Engineer: The starting design is a 73-residue minibinder against a lipocalin-like domain-containing protein from Flavobacterium. How does it sit?

Target: MFKLKKLSVFAAVLFLGLSSCSKDNDDTQEVAAQVEGTWQFTKEGTITNNQEVINDYQHATGCTKDYLEIFAANVIKDHYFDNPNCQETIDTGVWTRNNNALTFVYQNGTTVNAEIMQLTNTTLKLKFVLSGNTNLVVLTKI

Starting design: QITLSQRKRYMHVFRILQRHLPKDLGEYRAVLARFRDEGLIDDAEFERMASEEAFEVFRRSGNDFEDYVAALQ

Backbone model:
């Protein structure tokens, strides 16, 4: 039984959009702003009392760093590692994108409705609400 | 307010607690103390998680991590 963790993905631990290329430029380069890729978590934070607090993402010490795979076939996989044995958990789901609205629906039934706050060839910043808590993450393409 | 990485770690802890099926507060705290000794949680996290309130939510929520994490905040 190598994947019995449907419960693990139940929470919005997950986290918590692009079939690509639309080329309709309002002076824009939408082709260059794709969400697909492998993205390492690099910063995280919350918004409390209208203030952002952002710090380095806290990866488990001595383990592979947490990362997010966004596939062109609308599959998403959130990989995270925990001590003591650097055990990997993979939460699998589907993603959709409508402009800056990026939605993840994980197999455990959890939905993350994220807003893309920044998207470049190397940086993806997302805002989303989990359990009434507004979260921020910054990911770096690897 | 907890960050995403804290939330992921708490989910990992929650899954292990469910596998141990602690029947009372003493067993629940003993499992958490082991997690602290192993570096999975720090002293402050232990104090929040080992409270009677958190245990009651854990016991009552069954498989509902969202209710458990809300009690830790």
């Amino acid at each position: 039984m190598f994947k019995l963790k449907k419960l693990s993905v139940f929470a919005a631990v997950l986290f918590l959009g692009l079939s690509s290329c639309s080329k309709d430029n309002d002076d824009t380069q939408e082709v260059a702003a794709q969400v697909e890729g492998t993205w390492q978590f690099t910063k995280e934070g919350t918004i409390t009392n209208n203030q952002e607090v952002i710090n380095d993402y806290q990866h488990a010490t001595g383990c592979t760093k947490d990362y997010l795979e966004i596939f062109a076939a609308n599959v998403i996989k959130d990989h995270y590692f925990d001590n003591p044995n650097c055990q990997e958990t993979i939460d699998t789901g589907v993603w959709t994108r409508n402009n800056n609205a990026l939605t993840f629906v994980y197999q455990n039934g959890t939905t993350v409705n994220a807003e893309i706050m920044q998207l470049t060839n190397t940086t993806l910043k997302l805002k989303f609400v989990l359990s009434g808590n507004t979260n921020l993450v910054v990911l770096t393409k690897i | 307010q907890i960050t995403l990485s804290q939330r992921k770690r708490y989910m990992h802890v929650f899954r292990i607690l469910q596998r141990h099926l602690p029947k009372d507060l003493g067993e629940y705290r003993a499992v958490l103390a082991r997690f602290r000794d192993e570096g999975l949680i720090d002293d402050a996290e232990f104090e929040r998680m080992a409270s009677e309130e958190a245990f009651e939510v854990f016991r009552r929520s069954g498989n509902d991590f969202e209710d458990y994490v809300a009690a830790l905040q």

Analyst: Every structure and binding outcome here is computed, not measured. The binder's opening loop and first helix lie against the target's strands. Binder Thr3, Leu4 and Ser5 hydrogen-bond to target Glu44, and Leu4 nestles against target Phe41, Phe128 and Val137. Binder Lys8 forms a salt bridge with target Asp78, while binder Arg7 and Glu66 hydrogen-bond to target Ser131.

Engineer: In the binder, are Leu4 to Arg, Arg9 to Ser and Arg19 to Gln together beneficial, detrimental or neutral?

Analyst: Strongly detrimental, by prediction. No reliable pose emerges. Putting a charge into Leu4's hydrophobic surroundings is a plausible cause, since both replaced arginines have little or no contact, but the substitutions aren't separated.

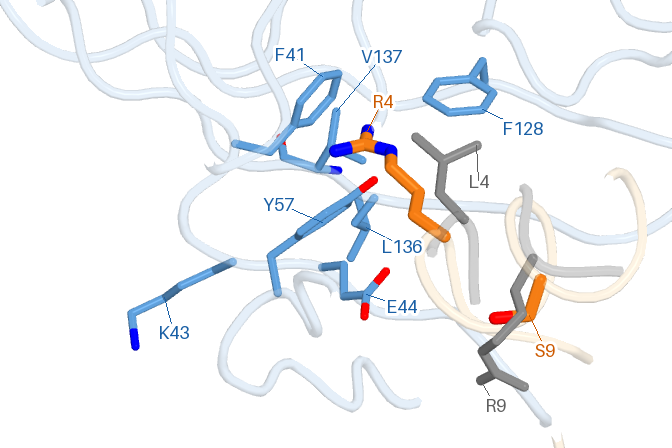
Leu4 to Arg and Arg9 to Ser on the earlier pose, with old side chains gray, new ones orange and target residues, including Phe41 and Val137, blue. Dashes in these pictures mark polar contacts in a single prediction; the text follows the consensus of the predictions, so the two can differ.

Engineer: Do Ser5 to Thr, Arg19 to Leu, Glu38 to Phe and Glu66 to Arg make a stronger or weaker binder than the start?

Analyst: A much weaker one is predicted, with no dependable placement. Branching might disturb Ser5's bonds to target Glu44, and replacing Glu66 might break its bond to target Ser131.

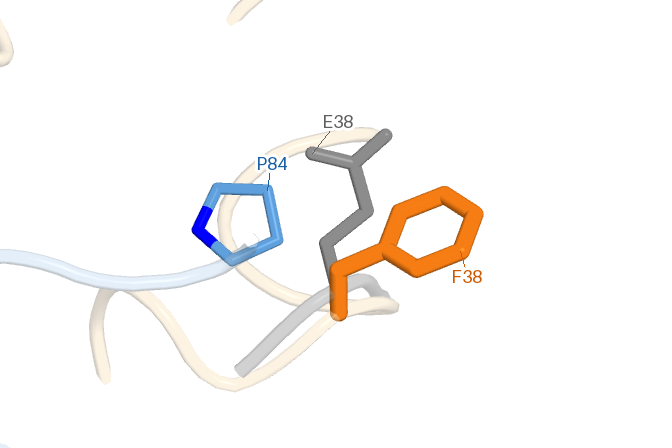
Glu38 to Phe on the earlier pose, with target Pro84.

Engineer: Do Gln1 to Pro, Leu40 to Val and Gln73 to Asn make it stick better?

Analyst: Yes, predicted binding improves, and this becomes the best design so far, the base for further substitutions. Pro1 stays against target Thr46 but gives up the hydrogen bond to target Asn133, which binder Asn73 now supplies. Val40 still touches target Asn83, and binder Arg9 gains a bond to target Gln58. No single substitution can take the credit.

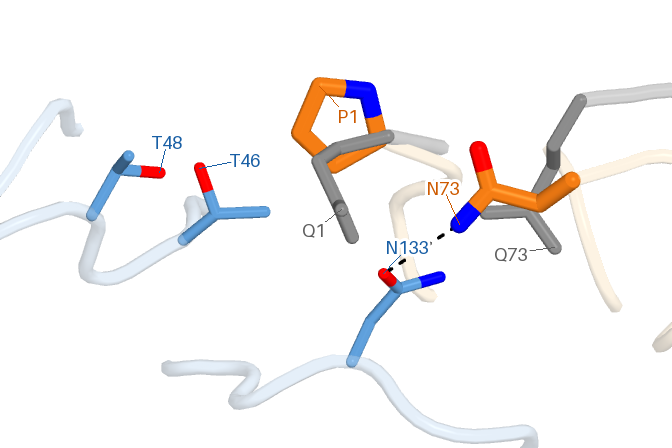
Gln1 to Pro and Gln73 to Asn, with target Thr46 and Asn133.

Engineer: Gain, loss or no change from Ile2 to Phe, Lys8 to Gln and Arg9 to His?

Analyst: A large predicted loss, with the pose unresolved. Lys8 engages target Tyr57, Asp78 and Tyr80, and neutral glutamine cannot replace its salt bridge. Arg9's bonds to target Gln58 may also go.

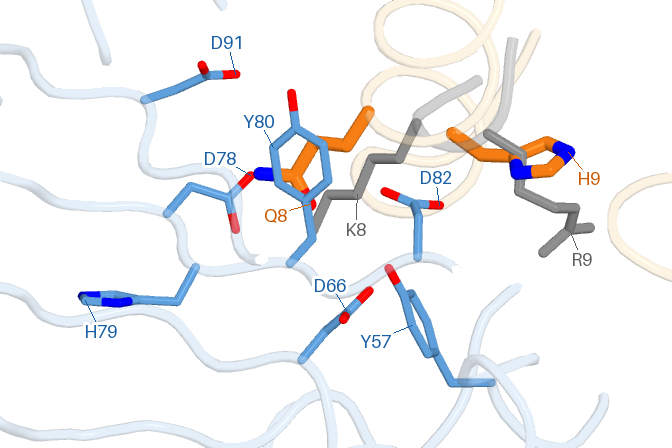
Lys8 to Gln and Arg9 to His on the earlier pose, with target Tyr57, Asp78 and Tyr80.

Engineer: Is binding lost with Ile2 to Gln, Leu4 to Met and Arg15 to Phe?

Analyst: Yes, modelled binding declines sharply, leaving no trustworthy pose. Ile2 and Arg15 only graze the target and methionine stays hydrophobic, so the contacts offer no clear explanation.

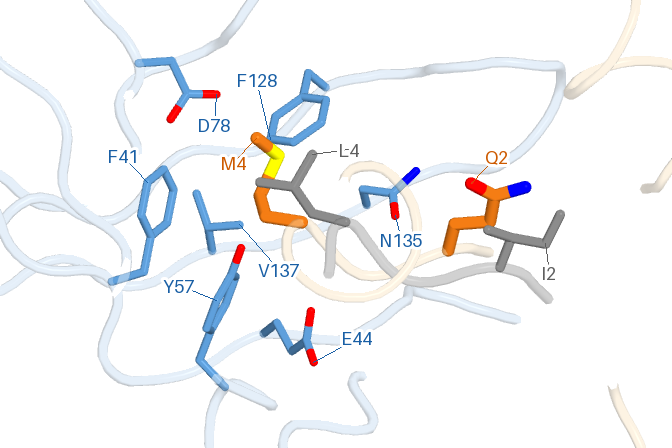
Leu4 to Met and Ile2 to Gln on the earlier pose, with target Phe41 and Asn135.

Engineer: Leu4 to Met, Arg7 to Leu, Met11 to Gln and Asn73 to Val would impair recognition. True?

Analyst: True, recognition is expected to suffer. Met4 still finds hydrophobic partners, but the pose shifts. Leu7 keeps target Leu130 without arginine's bond to target Ser131, and the bonds from binder positions 9, 66 and 73 vanish too. Those polar losses may explain the decline.

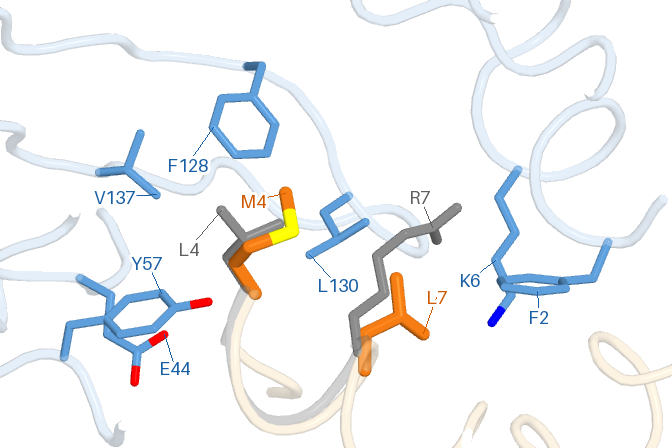
Leu4 to Met and Arg7 to Leu, with target Phe128, Leu130 and Val137.

Engineer: Which label fits Ile2 to Leu, Arg7 to Tyr and Lys8 to Val: beneficial, detrimental or neutral?

Analyst: Highly detrimental in the prediction, which cannot place the binder reliably. Short, uncharged valine cannot pair with target Asp78 as lysine does, though the other substitutions may contribute.

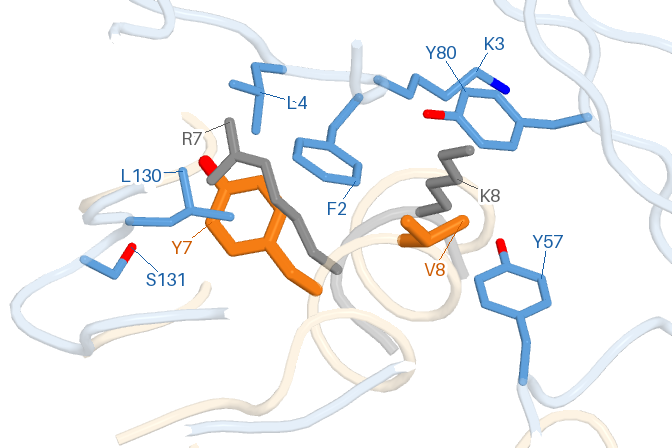
Lys8 to Val and Arg7 to Tyr, with target Tyr57, Tyr80 and Leu130.

Engineer: Stronger or weaker with Leu4 to Phe, Arg15 to Gln, Val40 to Asn and Asn73 to Val?

Analyst: Far weaker, as modelled, and without a settled pose. Val73 cannot keep a side-chain bond to target Asn133, and packing at target Phe41 and Asn83 could change, but the cause is unclear.

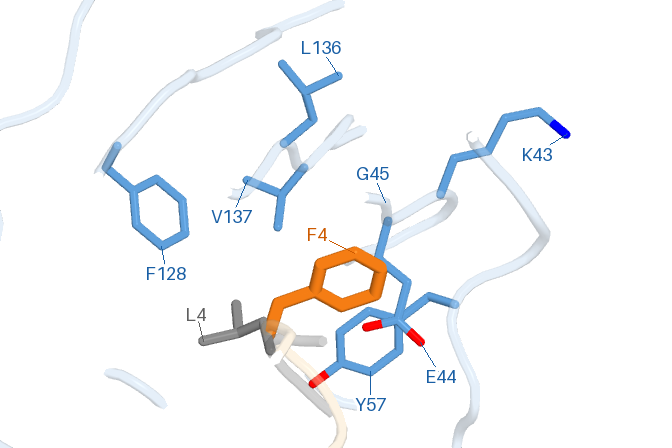
Leu4 to Phe on the earlier pose, with target Tyr57, Phe128 and Val137.

Engineer: Does it hold on better with Pro1 to Gly, Leu4 to Trp, Arg7 to Tyr and His12 to Gln?

Analyst: No, predicted binding worsens. Trp4 reaches more hydrophobic surface, including target Val112 and Leu130, while Tyr7 bonds to target Thr110 and Gln12 to target Tyr80. However, Gly1 only brushes target Thr46, and contacts with target Gln58 and Asn83 disappear, as does Arg7's bond to target Ser131. The gains apparently don't compensate.

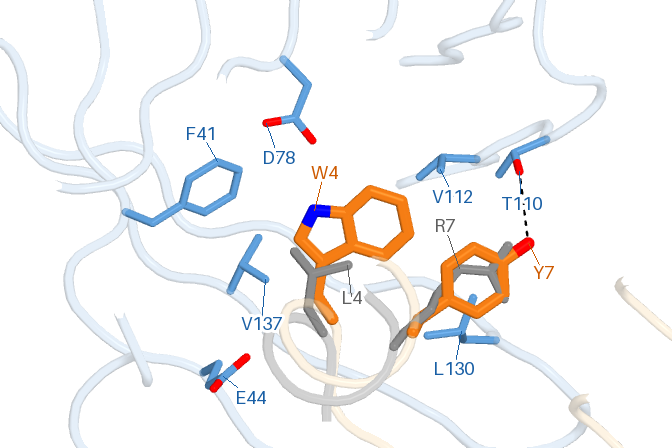
Leu4 to Trp and Arg7 to Tyr, with target Phe41, Thr110 and Val112.

Engineer: Pro1 to Val, Arg9 to Asn, Met11 to Gln and Asn73 to Ala: gain, loss or no change?

Analyst: A large computed loss. The binder adopts a different pose, with Val1 against target Leu68 and Phe104, and positions 9 and 73 lose their hydrogen bonds. Val1's new contacts belong to another arrangement, so they say little about the original site.

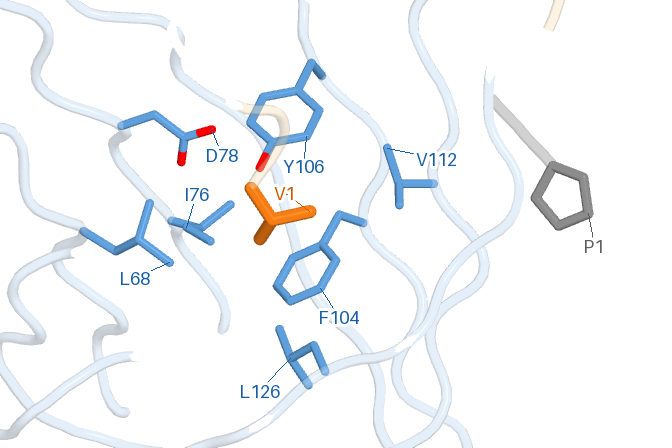
Pro1 to Val, with the old binder laid onto the new pose, by target Leu68 and Phe104.

Engineer: Do Thr3 to Asn, Arg7 to Ile and Asn73 to Thr cost binding?

Analyst: Yes, predicted binding declines. Asn3 and Ile7 keep their packing, but the substituted positions lose hydrogen bonds to target Glu44, Ser131 and Asn133. Binder Arg9 and Glu66 lose theirs too. A new backbone bond from Ile2 to target Asn135 seems insufficient to offset that.

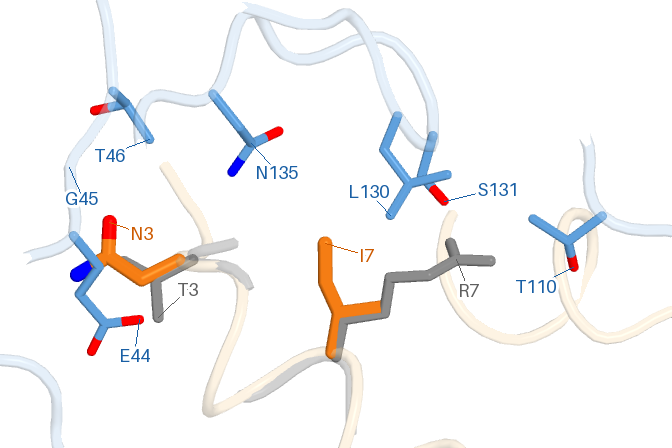
Thr3 to Asn and Arg7 to Ile, with target Glu44, Leu130 and Ser131.

Engineer: Ile2 to Val, His12 to Ser and Asn73 to Leu would impair recognition. True?

Analyst: True, and severely, by prediction. Val2's backbone bonds to target Asn135 and Ser12 bonds to target Asp82, but binder positions 3, 9 and 73 lose hydrogen bonds. That exchange doesn't readily explain so large a drop.

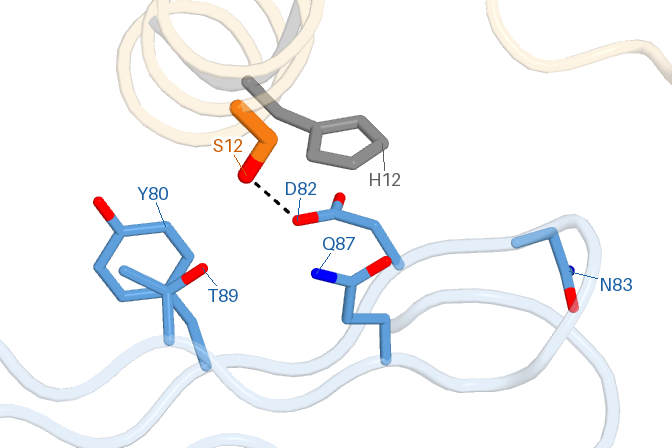
His12 to Ser, with target Tyr80, Asp82 and Asn83.

Engineer: Beneficial, detrimental or neutral for Pro1 to Lys, Met11 to Leu and Arg15 to Gln?

Analyst: Very detrimental, as computed, with no convincing pose. Pro1 rests on target Thr46, while Met11 and Arg15 only skim target Tyr80. Such light contacts leave the reason open.

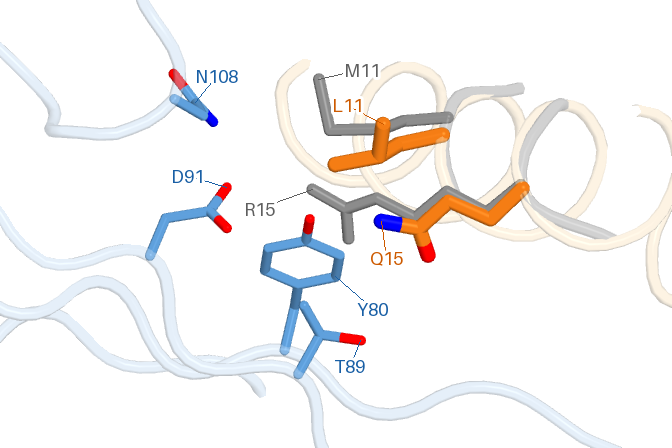
Arg15 to Gln and Met11 to Leu on the earlier pose, with target Tyr80 and Asp91.

Engineer: Is the binder stronger or weaker after Ile2 to Gln, Thr3 to Tyr, Met11 to Tyr and Glu66 to Ser?

Analyst: Much weaker in the prediction, and its placement is uncertain. Bulky tyrosine may not reproduce Thr3's bond to target Glu44, and Ser66 may be too short to reach target Ser131.

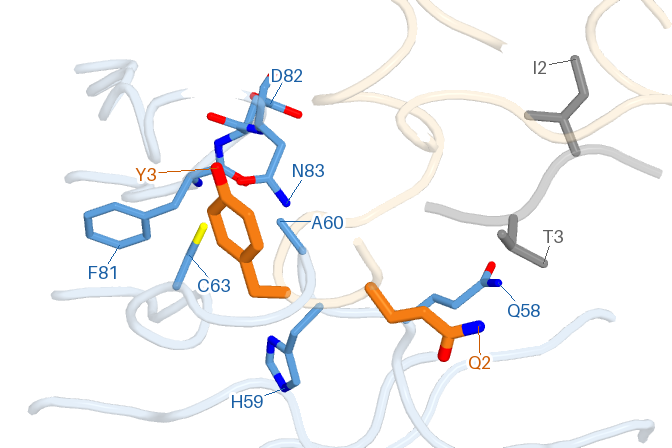
Thr3 to Tyr and Ile2 to Gln on the earlier pose, with target Gln58 and Asp82.

Engineer: Would Met11 to Arg, Ile16 to Thr, Phe35 to Leu and Val69 to Leu help it stick?

Analyst: Yes, modelled binding improves, and this step is carried forward as the best design so far. Arg11 just brushes target Tyr80 and Thr110, Leu69 grazes target Ser131, and positions 16 and 35 still lack steady contact. Elsewhere, Pro1 gains packing against target Asn133 and Ile2 a backbone bond to target Asn135, while Arg9 and Asn73 lose their bonds. The benefit may be indirect, through how the binder settles, and no substitution is isolated.

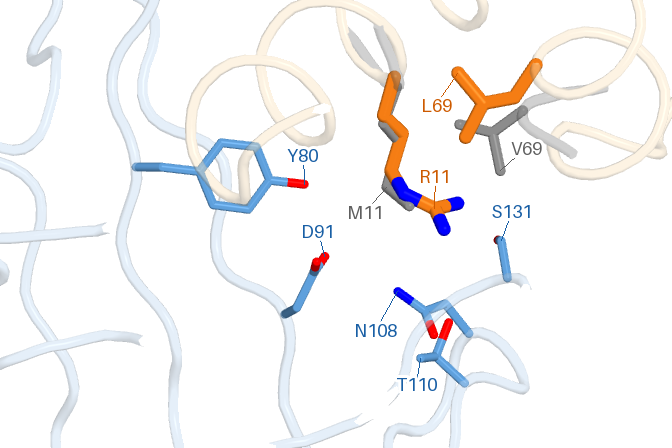
Met11 to Arg and Val69 to Leu, with target Tyr80, Thr110 and Ser131.

Engineer: Gain, loss or no change from Lys8 to Arg, His12 to Ala and Ser61 to Ala?

Analyst: A predicted loss. Arg8 keeps lysine's contacts and adds a salt bridge to target Asp66, but Ala12 gives up histidine's packing against target Asp82 and its bond to the backbone of target Asn83. Position 61 has no steady contact either way. Losing histidine may outweigh the extra bridge, or arginine may fit less well.

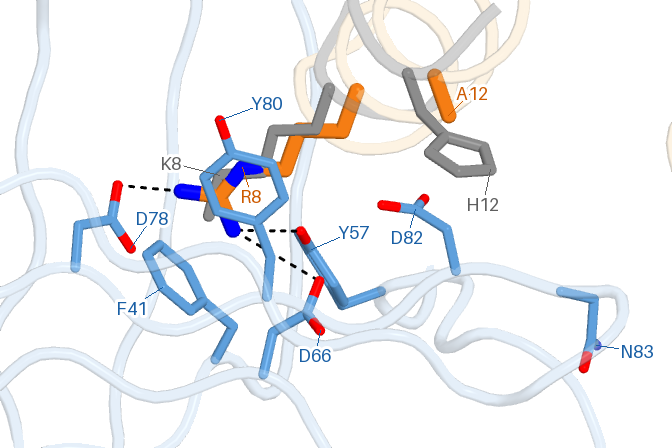
Lys8 to Arg and His12 to Ala, with target Asp66, Asp78 and Asp82.

Engineer: Is binding lost with Pro1 to Ser, Ile2 to Arg and Lys8 to Glu?

Analyst: Yes, expected binding falls steeply, and no credible pose remains. Glu8 would face target Asp78, plausibly turning attraction into repulsion, although the opening loop changes too.

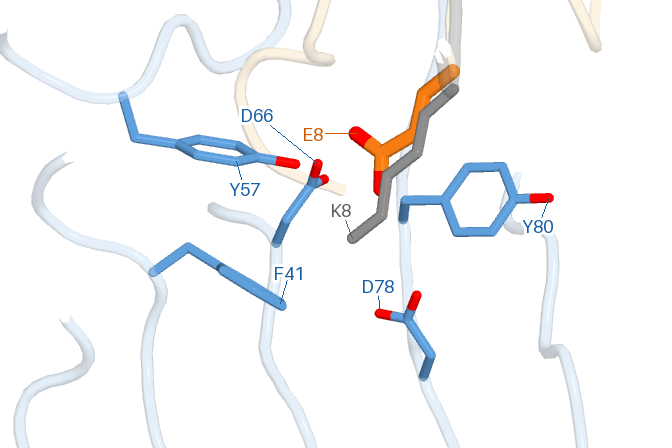
Lys8 to Glu on the earlier pose, with target Asp66 and Asp78.

Engineer: Which design is best overall?

Analyst: The predictions favor the one combining Gln1 to Pro, Leu40 to Val and Gln73 to Asn with Met11 to Arg, Ile16 to Thr, Phe35 to Leu and Val69 to Leu. Its interface is confidently modelled.

Final design: PITLSQRKRYRHVFRTLQRHLPKDLGEYRAVLARLRDEGVIDDAEFERMASEEAFEVFRRSGNDFEDYLAALN

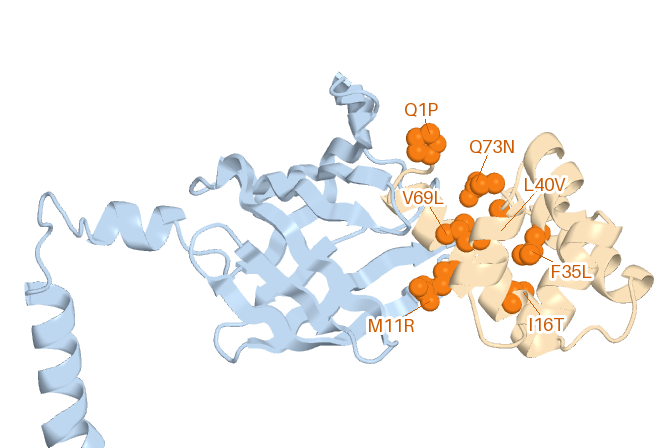
The final complex, with the target pale blue, the binder pale orange and side chains that differ from the start as orange spheres.

Engineer: What does this target want from a binder?

Analyst: The predictions favor keeping the core contacts of the opening loop and first helix. That means small hydroxyl side chains at binder positions 3 and 5 for target Glu44, and leucine at 4 for target Phe41, Phe128 and Val137. Arginine at 7 offers both packing against target Leu130 and a bond to target Ser131. Lysine at 8 suits target Asp78 and the nearby tyrosines, and histidine at 12 suits target Asp82 and Asn83. Binder Arg15 and Glu66 add hydrogen bonds, while Pro1, Glu38 and Val40 add packing.

Because the substitutions come in groups, these preferences are inferences. Predicted gains come from changes around that core, and extra contacts alone guarantee nothing. The predictions argue against charge or extra bulk at position 4, a purely hydrophobic side chain at 7, a small one at 12, and removing or reversing the positive charge at 8.